Designing a small binder for a UspA domain protein

The surface this binder covers, on a UspA domain protein from Kineococcus, centres on an exposed beta strand. To one side lies a helix rich in charged and polar residues, to the other a largely hydrophobic helical patch, and a proline-containing loop leads into the strand.

Target sequence: MCGPRSQHPLVVVGYEPGDEHAVLEALAQARLRGGSVAVVAAAPLPDALLLRLRTAPVGLDLRLPPEGADVTEAVLDLAEREQAALLVVGLTRRGVDDLLGGRARLVVLDAPCPVLSVPEPASGSGCLPPADALTMGV

Starting binder, 65 residues: SEEARKKFEEVLELQRKRFGEEKVKEYLESAYEAFDRYEGAVLFFGSPDRELQREYFDEVVEVLR

A model of the two together, with the target as the first chain:
């Protein structure tokens, strides 16, 4: 017997140019949980990334930040309102410095749920996205 | 790298001390899968106690430094 109806797990991620890895990780985390992903995008997503999101067996909620709000404010609000299971935040090339004084710090300290920080991938380190891409062109 | 792996494991041990083995166990798969894809990925747990959250954050940053 199923227990009380549980919300399926929601993974929230913010997108600005350079956060593609964070969006892909959020997708992987949602898939791991059998849940869905919400992307708060401050800029258009690259076509290849959007295709990955639309074709994955994971629910997708793609939205803009409210006018006047930055991505950080929007992801924190969404995570609280929807009781997200996980919030994913990308680190810039500054890495740990983003945790000390960047917007990632604000996300980690204020989030109502666990936060996964994801650094920019290093060349040749095996940090590239999983080989679950459908084709090289997407 | 071995250094990044050691830091990752040290953070997990801090989390076990702060939040208990059972809570950390629930998120281990998430943490390891993220680390395998992105060396240096770190999972931060939330705490309703702001003082504990800040202390935890400071300890994790010190390890990552």
């Amino acid at each position: 017997m199923c227990g009380p109806r549980s919300q399926h797990p929601l993974v929230v991620v913010g997108y600005e140019p350079g956060d593609e890895h964070a969006v892909l990780e959020a997708l992987a985390q949602a898939r791991l949980r059998g849940g869905s992903v919400a992307v708060v995008a401050a800029a258009p997503l690259p076509d290849a990334l959007l295709l990955r999101l639309r074709t994955a067996p994971v629910g997708l909620d793609l939205r803009l930040p409210p006018e006047g709000a930055d991505v950080t404010e929007a992801v924190l609000d969404l995570a609280e309102r929807e009781q997200a299971a996980l919030l994913v935040v990308g680190l810039t090339r500054r890495g740990v410095d983003d945790l000390l004084g960047g917007r990632a710090r604000l996300v980690v300290l204020d989030a109502p749920c666990p936060v996964l920080s994801v650094p920019e991938p290093a060349s040749g380190s095996g940090c590239l996205p999983p080989a679950d891409a459908l084709t090289m062109g997407v | 790298s071995e250094e990044a792996r050691k830091k990752f494991e040290e953070v997990l041990e801090l989390q076990r001390k702060r939040f208990g083995e059972e809570k950390v166990k629930e998120y281990l798969e998430s943490a390891y899968e993220a680390f395998d894809r992105y060396e240096g990925a770190v999972l931060f747990f939330g705490s309703p106690d702001r003082e504990l959250q800040r202390e935890y954050f400071d300890e994790v940053v010190e390890v990552l430094r």

All structures and binding outcomes here come from computation, not measurement.

The binder pairs its own strand with the target's, through backbone hydrogen bonds from Val42 and Phe44 to target Ser117 and Val115. Its second helix faces the polar side, and its third covers the hydrophobic patch. Each trial makes changes to the best design so far, always on the binder.

Trial 1 makes K6R/F45M. Lys6, in the first helix, has no lasting target contact, and Phe45, just past the strand, grazes target Pro114. The variant is predicted to leave the binder better able to bind, and both changes are carried forward. Neither new residue holds a contact, and binder Leu43 loosens from target Leu116, so the contacts do not explain the gain.

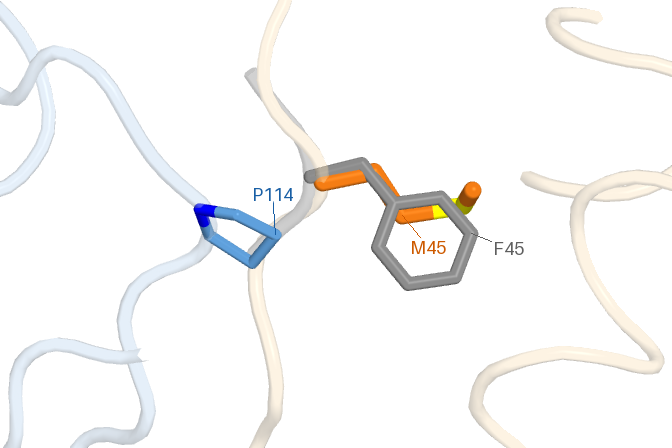
F45M beside target Pro114, with the old side chain gray, the new one orange and target residues blue. Only one of the repeated predictions is pictured each time, with dashes for its possible hydrogen bonds; the discussion ignores those that don't recur across predictions.

Trial 2 makes R37Q/R50E/F57Y/R65F. Arg37 and Arg50 form salt bridges with target Glu25 and Asp110, Phe57 sits on the hydrophobic patch, and Arg65 leans on target Leu100. Versus the best design so far, the variant is predicted to bind worse. Tyr57 adds a hydrogen bond to the backbone of target Leu99 and Phe65 meets target Val96, but both salt bridges vanish, which may outweigh those additions.

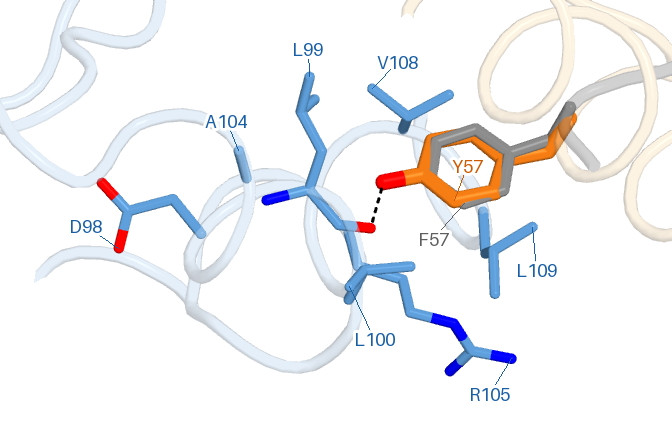
F57Y among target Leu99, Arg105, Val108 and Leu109.

Trial 3 makes A41L just before the binder's strand, where Ala41 lightly touches target Leu116, Ser117 and Pro119. Predicted affinity is much lower. Leu41 presses against target Leu116, while binder Ala34 and Glu29 lose their packing on target Leu116 and Leu32, respectively. The larger side chain probably crowds the second helix out of place.

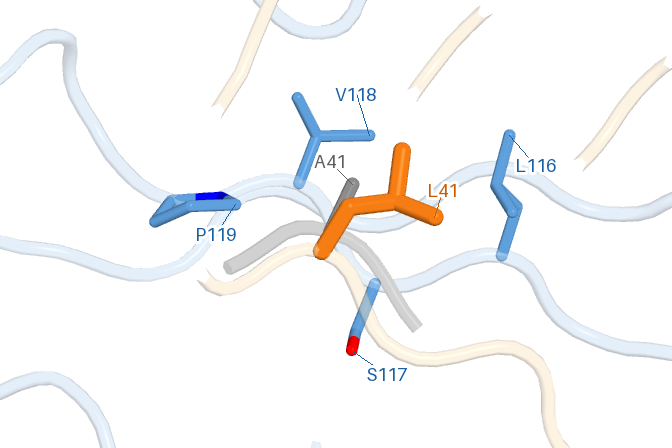
A41L beside target Leu116 through Pro119.

Trial 4 makes Y27D/S30G in the second helix. Tyr27 rests on target Pro114, and Ser30 hydrogen-bonds to target Gln29 and Arg33. As I read the prediction, this is a loss for binding. Asp27 gains a salt bridge to target Arg33, but Gly30 keeps only the backbone bond to Gln29. Lost ring packing, lost hydrogen bonds and glycine's flexibility could all contribute.

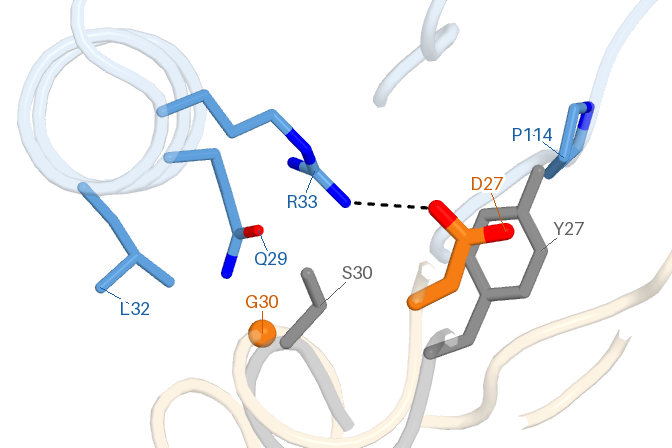
Y27D/S30G with target Gln29, Leu32, Arg33 and Pro114.

Trial 5 makes E33T, also in the second helix, where Glu33 lies against target Leu32. The change is expected to render the binder about equally potent at binding, and it is not kept. Thr33 hydrogen-bonds to target Gln29, perhaps trading one modest contact for another.

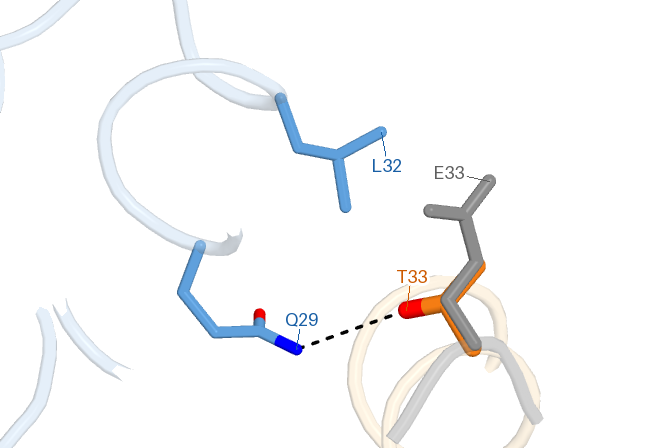
E33T beside target Gln29 and Leu32.

Trial 6 makes R37K/G40R/A41P/F44I. Arg37 pairs with target Glu25, Gly40 and Ala41 skim target Pro119, and the Phe44 ring nestles against target Leu99 and Val108. The variant is predicted to leave the binder far less able to bind. No reliable bound arrangement emerges, so there are no new contacts to read. Disturbed strand pairing is plausible, but no single change can be blamed.

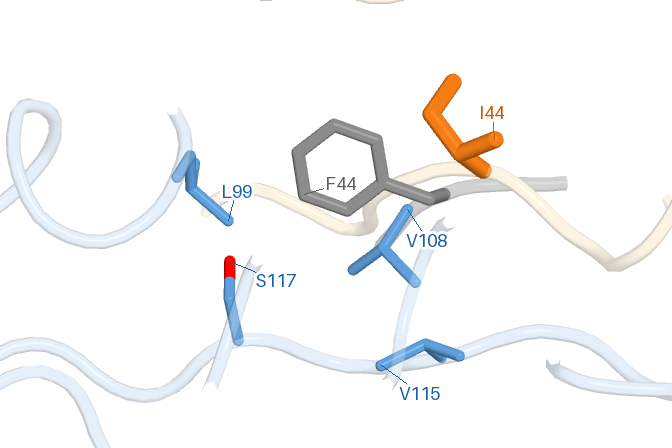
F44I with target Leu99, Val108, Val115 and Ser117.

Trial 7 makes R37Q alone, at the second-helix arginine that pairs with target Glu25. Versus the best design so far, it binds worse in the model. Neutral Gln37 hardly reaches Glu25, and binder Glu33, though now bonded to target Gln29, sits near Glu25's like charge. This suggests that the salt bridge matters, and that its loss contributed in trial 2.

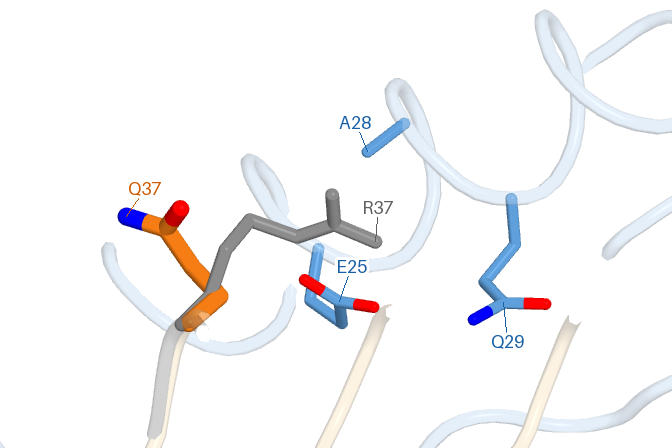
R37Q facing target Glu25, Ala28 and Gln29.

Trial 8 makes Y38E/L43E/Q53H/R54L. Tyr38 bonds to the backbone of target His21 and lies among His21, Glu25, Val118, Pro119 and Pro121. Leu43 brushes the target strand, Gln53 bonds to the backbone of target Val108, and Arg54 sits near target Arg105. Computed affinity is lower. His53 and Leu54 pack against target Leu109, and Glu43 against Leu86, but Glu38 retains only the two prolines. Losing the tyrosine's broad footprint is a likely cost, though it is not isolated here.

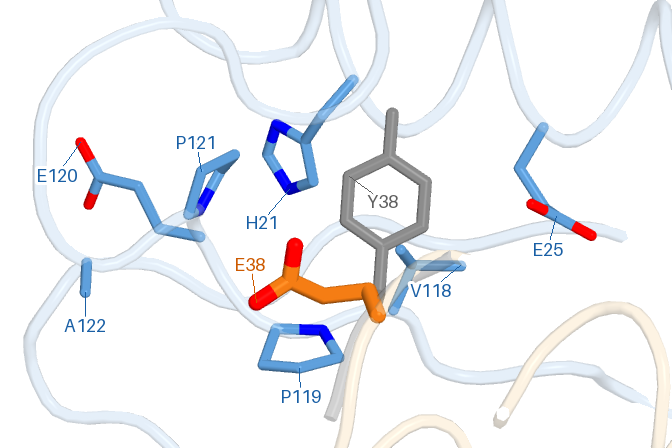
Y38E among target His21, Glu25, Val118, Pro119 and Pro121.

Trial 9 makes S30D/L43E. Ser30 bonds to target Gln29 and Arg33, while Leu43 sits loosely by target Leu86 and Pro114 through Leu116. I read this as a large predicted loss for binding. Asp30 forms a salt bridge with target Arg33, Glu43 meets target Pro114, and binder Glu29 leaves target Leu32. Placing a charge in the nonpolar surroundings of position 43 may cost more than the bridge returns.

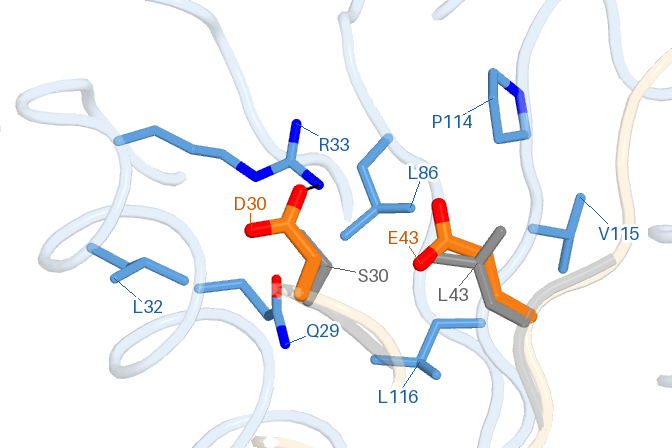
S30D/L43E with target Gln29, Arg33, Leu86 and Pro114.

Trial 10 makes R37K/L64Q. Arg37 pairs with target Glu25, and Leu64, in the third helix, covers target Val96. The pair renders the binder less potent at binding in the prediction. Both contacts survive, but binder Gln53 loses its bond to target Val108, and binder Glu33 again nears target Glu25. Lysine may replace arginine imperfectly, or polar glutamine may suit the valine poorly.

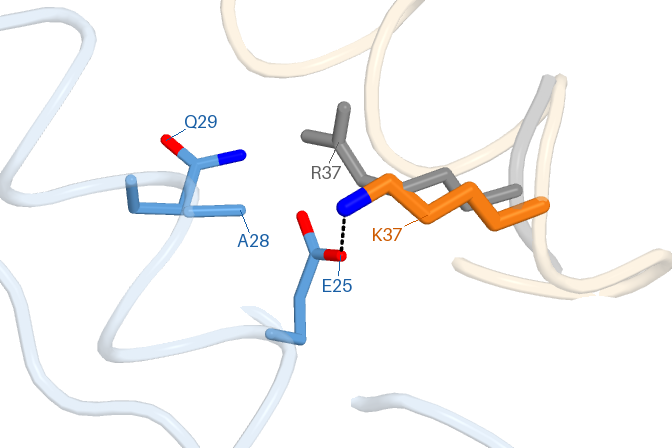
R37K facing target Glu25, Ala28 and Gln29.

Trial 11 makes A34K/G40P. Ala34 tucks against target Leu116, and Gly40 just reaches target Pro119. The variant is expected to leave the binder much less able to bind, and the model cannot place it with confidence. A long, charged lysine may not fit the alanine's space, and proline may distort the loop.

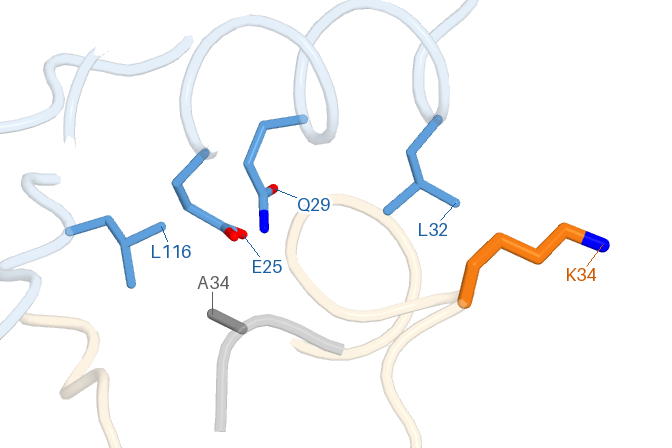
A34K, laid onto the earlier design's pose, with target Glu25, Gln29, Leu32 and Leu116.

Trial 12 makes G46P in the loop after the strand, where Gly46 has no persistent target contact. Versus the best design so far, it is predicted to bind better, and it is carried forward. Pro46 packs against target Cys113 and Pro114, while binder Leu43 and Val61 settle onto target Pro114 and Leu99. The ring probably supplies missing nonpolar surface and may also steady the loop.

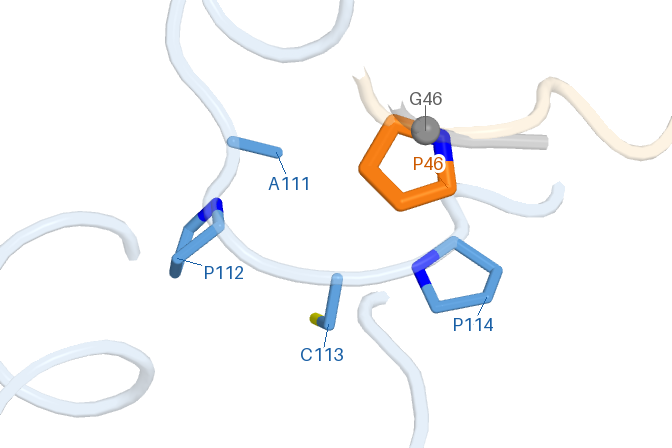
G46P beside target Ala111 through Pro114.

Trial 13 makes S30E/A34S/Q53N/F57L. Ser30 bonds to target Gln29 and Arg33, Ala34 touches target Leu116, Gln53 engages target Val108 and Leu109, and Phe57 covers the hydrophobic patch. Modelled affinity is far lower. Glu30 pairs with target Arg33 and Ser34 bonds to target Glu25, but the shorter Asn53 loses its hydrogen bond. Leu57 keeps the same neighbours with less bulk, so weaker third-helix packing is one possible cause.

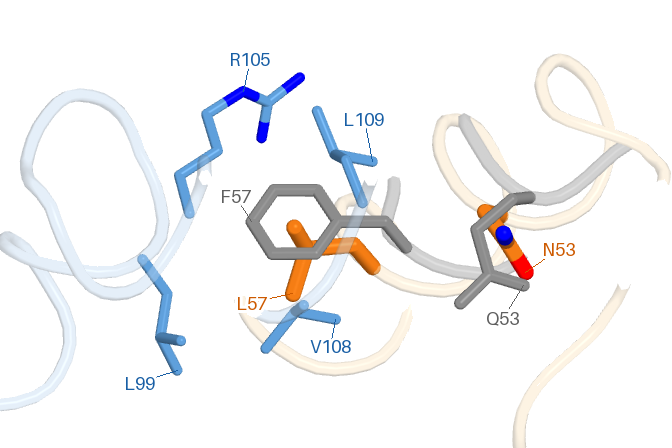
Q53N/F57L with target Leu99, Arg105, Val108 and Leu109.

Trial 14 makes R50K in the third helix, where Arg50 forms a salt bridge with target Asp110. The way I see it, this is a predicted loss for binding. Lys50 keeps the charge but finds no stable partner, suggesting that arginine's reach and forked tip matter here.

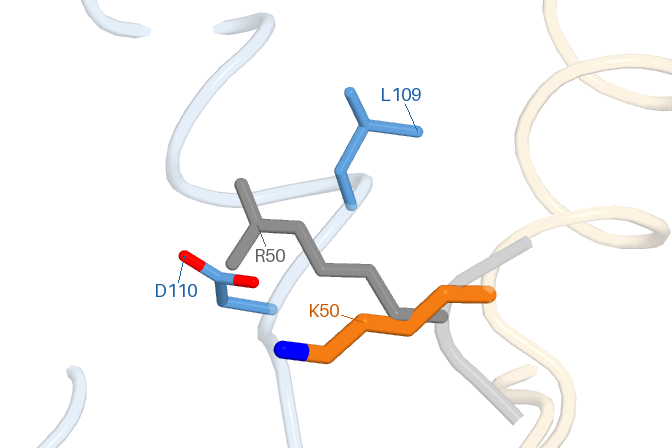
R50K near target Leu109 and Asp110.

Trial 15 makes P46W/L52E/V61G/R65M. Pro46 rests on target Cys113 and Pro114, Leu52 has no regular contact, Val61 touches target Leu99 and Leu100, and Arg65 now only grazes Leu100. The changes are predicted to render the binder more potent at binding, and all four are kept. Trp46 spans target Pro112 through Pro114 and hydrogen-bonds to the backbone of Ala111. Gly61 gives up packing, but binder Met65 and Phe57 take up target Leu100, while Glu52 stays uninvolved. Tryptophan's wider coverage is an appealing explanation, though no variant separates it from the rest.

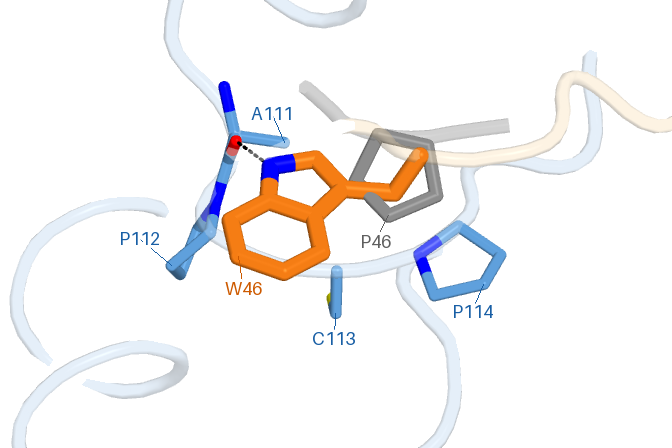
P46W against target Ala111 through Pro114.

Trial 16 makes R37S/Y38F/Q53E/L64A. Arg37 pairs with target Glu25, Tyr38 bonds to target His21, Gln53 now only brushes target Val108 and Leu109, and Leu64 covers target Val96. The variant is computed to leave the binder far less able to bind, with no dependable placement on the target. Removing a positive charge, a hydroxyl and hydrophobic bulk together may strip away too many anchors.

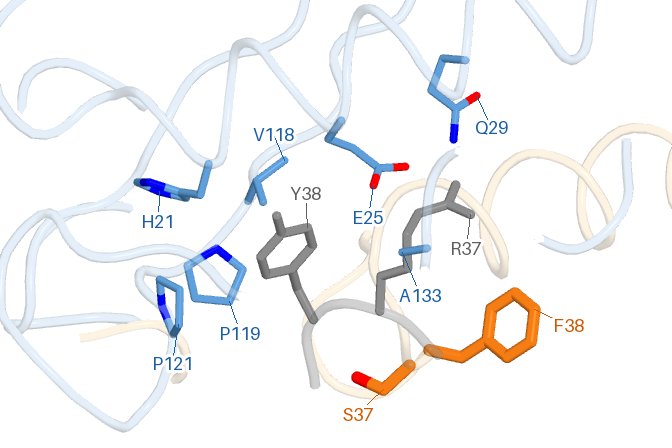
R37S/Y38F, laid onto the earlier design's pose, with target His21, Glu25, Val118 and Pro119.

Trial 17 makes V42L/L43M/Q53N/R54W. Val42 bonds through its backbone to target Ser117, Leu43 and Gln53 make glancing contacts, and Arg54 lies near the like charge of target Arg105. Versus the best design so far, the variant is predicted to bind much worse. Leu42 preserves the backbone bonds, Met43 meets target Leu86 and Leu116, and Trp54 meets target Leu109. Asn53 loses touch and binder Ser30 drops a hydrogen bond to target Gln29, but the contacts do not readily explain so large a fall.

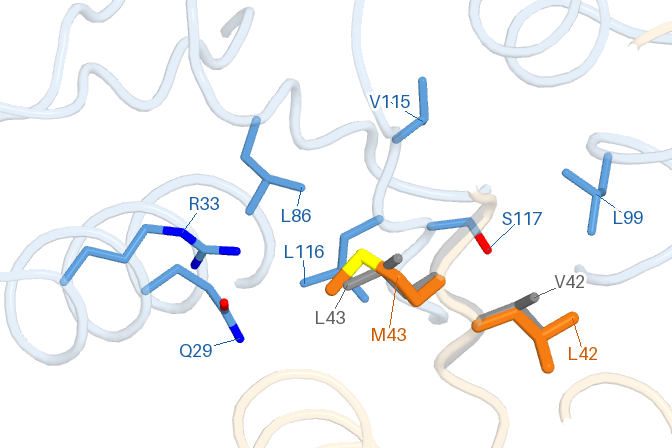
V42L/L43M with target Leu86, Val115, Leu116 and Ser117.

The best design overall comes from trial 15 and carries K6R/F45M/G46W/L52E/V61G/R65M. It is predicted to bind far better than the start, with a confidently modelled interface.

Its sequence: SEEARRKFEEVLELQRKRFGEEKVKEYLESAYEAFDRYEGAVLFMWSPDREEQREYFDEVGEVLM

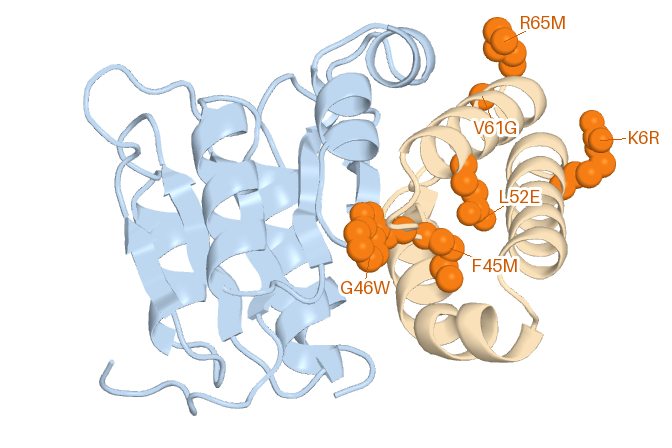
The whole final complex, with the target pale blue, the binder pale orange and side chains that differ from the start as orange spheres.

The predictions favor a binder that pairs Val42 and Phe44 with the target strand and covers the hydrophobic patch with Phe44, Phe57, Leu64 and Met65. They favor a ring at binder position 46 against the target loop: proline helps alone, and tryptophan belongs to the best combination. Arginine is preferred at binder positions 37 and 50, opposite target Glu25 and Asp110. Binder Ser30, Ala34 and Tyr38 also seem worth keeping for their hydrogen bonds or close fit, though they are only changed in groups.

The predictions discourage bulk at binder position 41, shortening either arginine and, less certainly, charge at positions 34 and 43. Adding a contact does not by itself improve predicted binding, particularly when an established one is given up.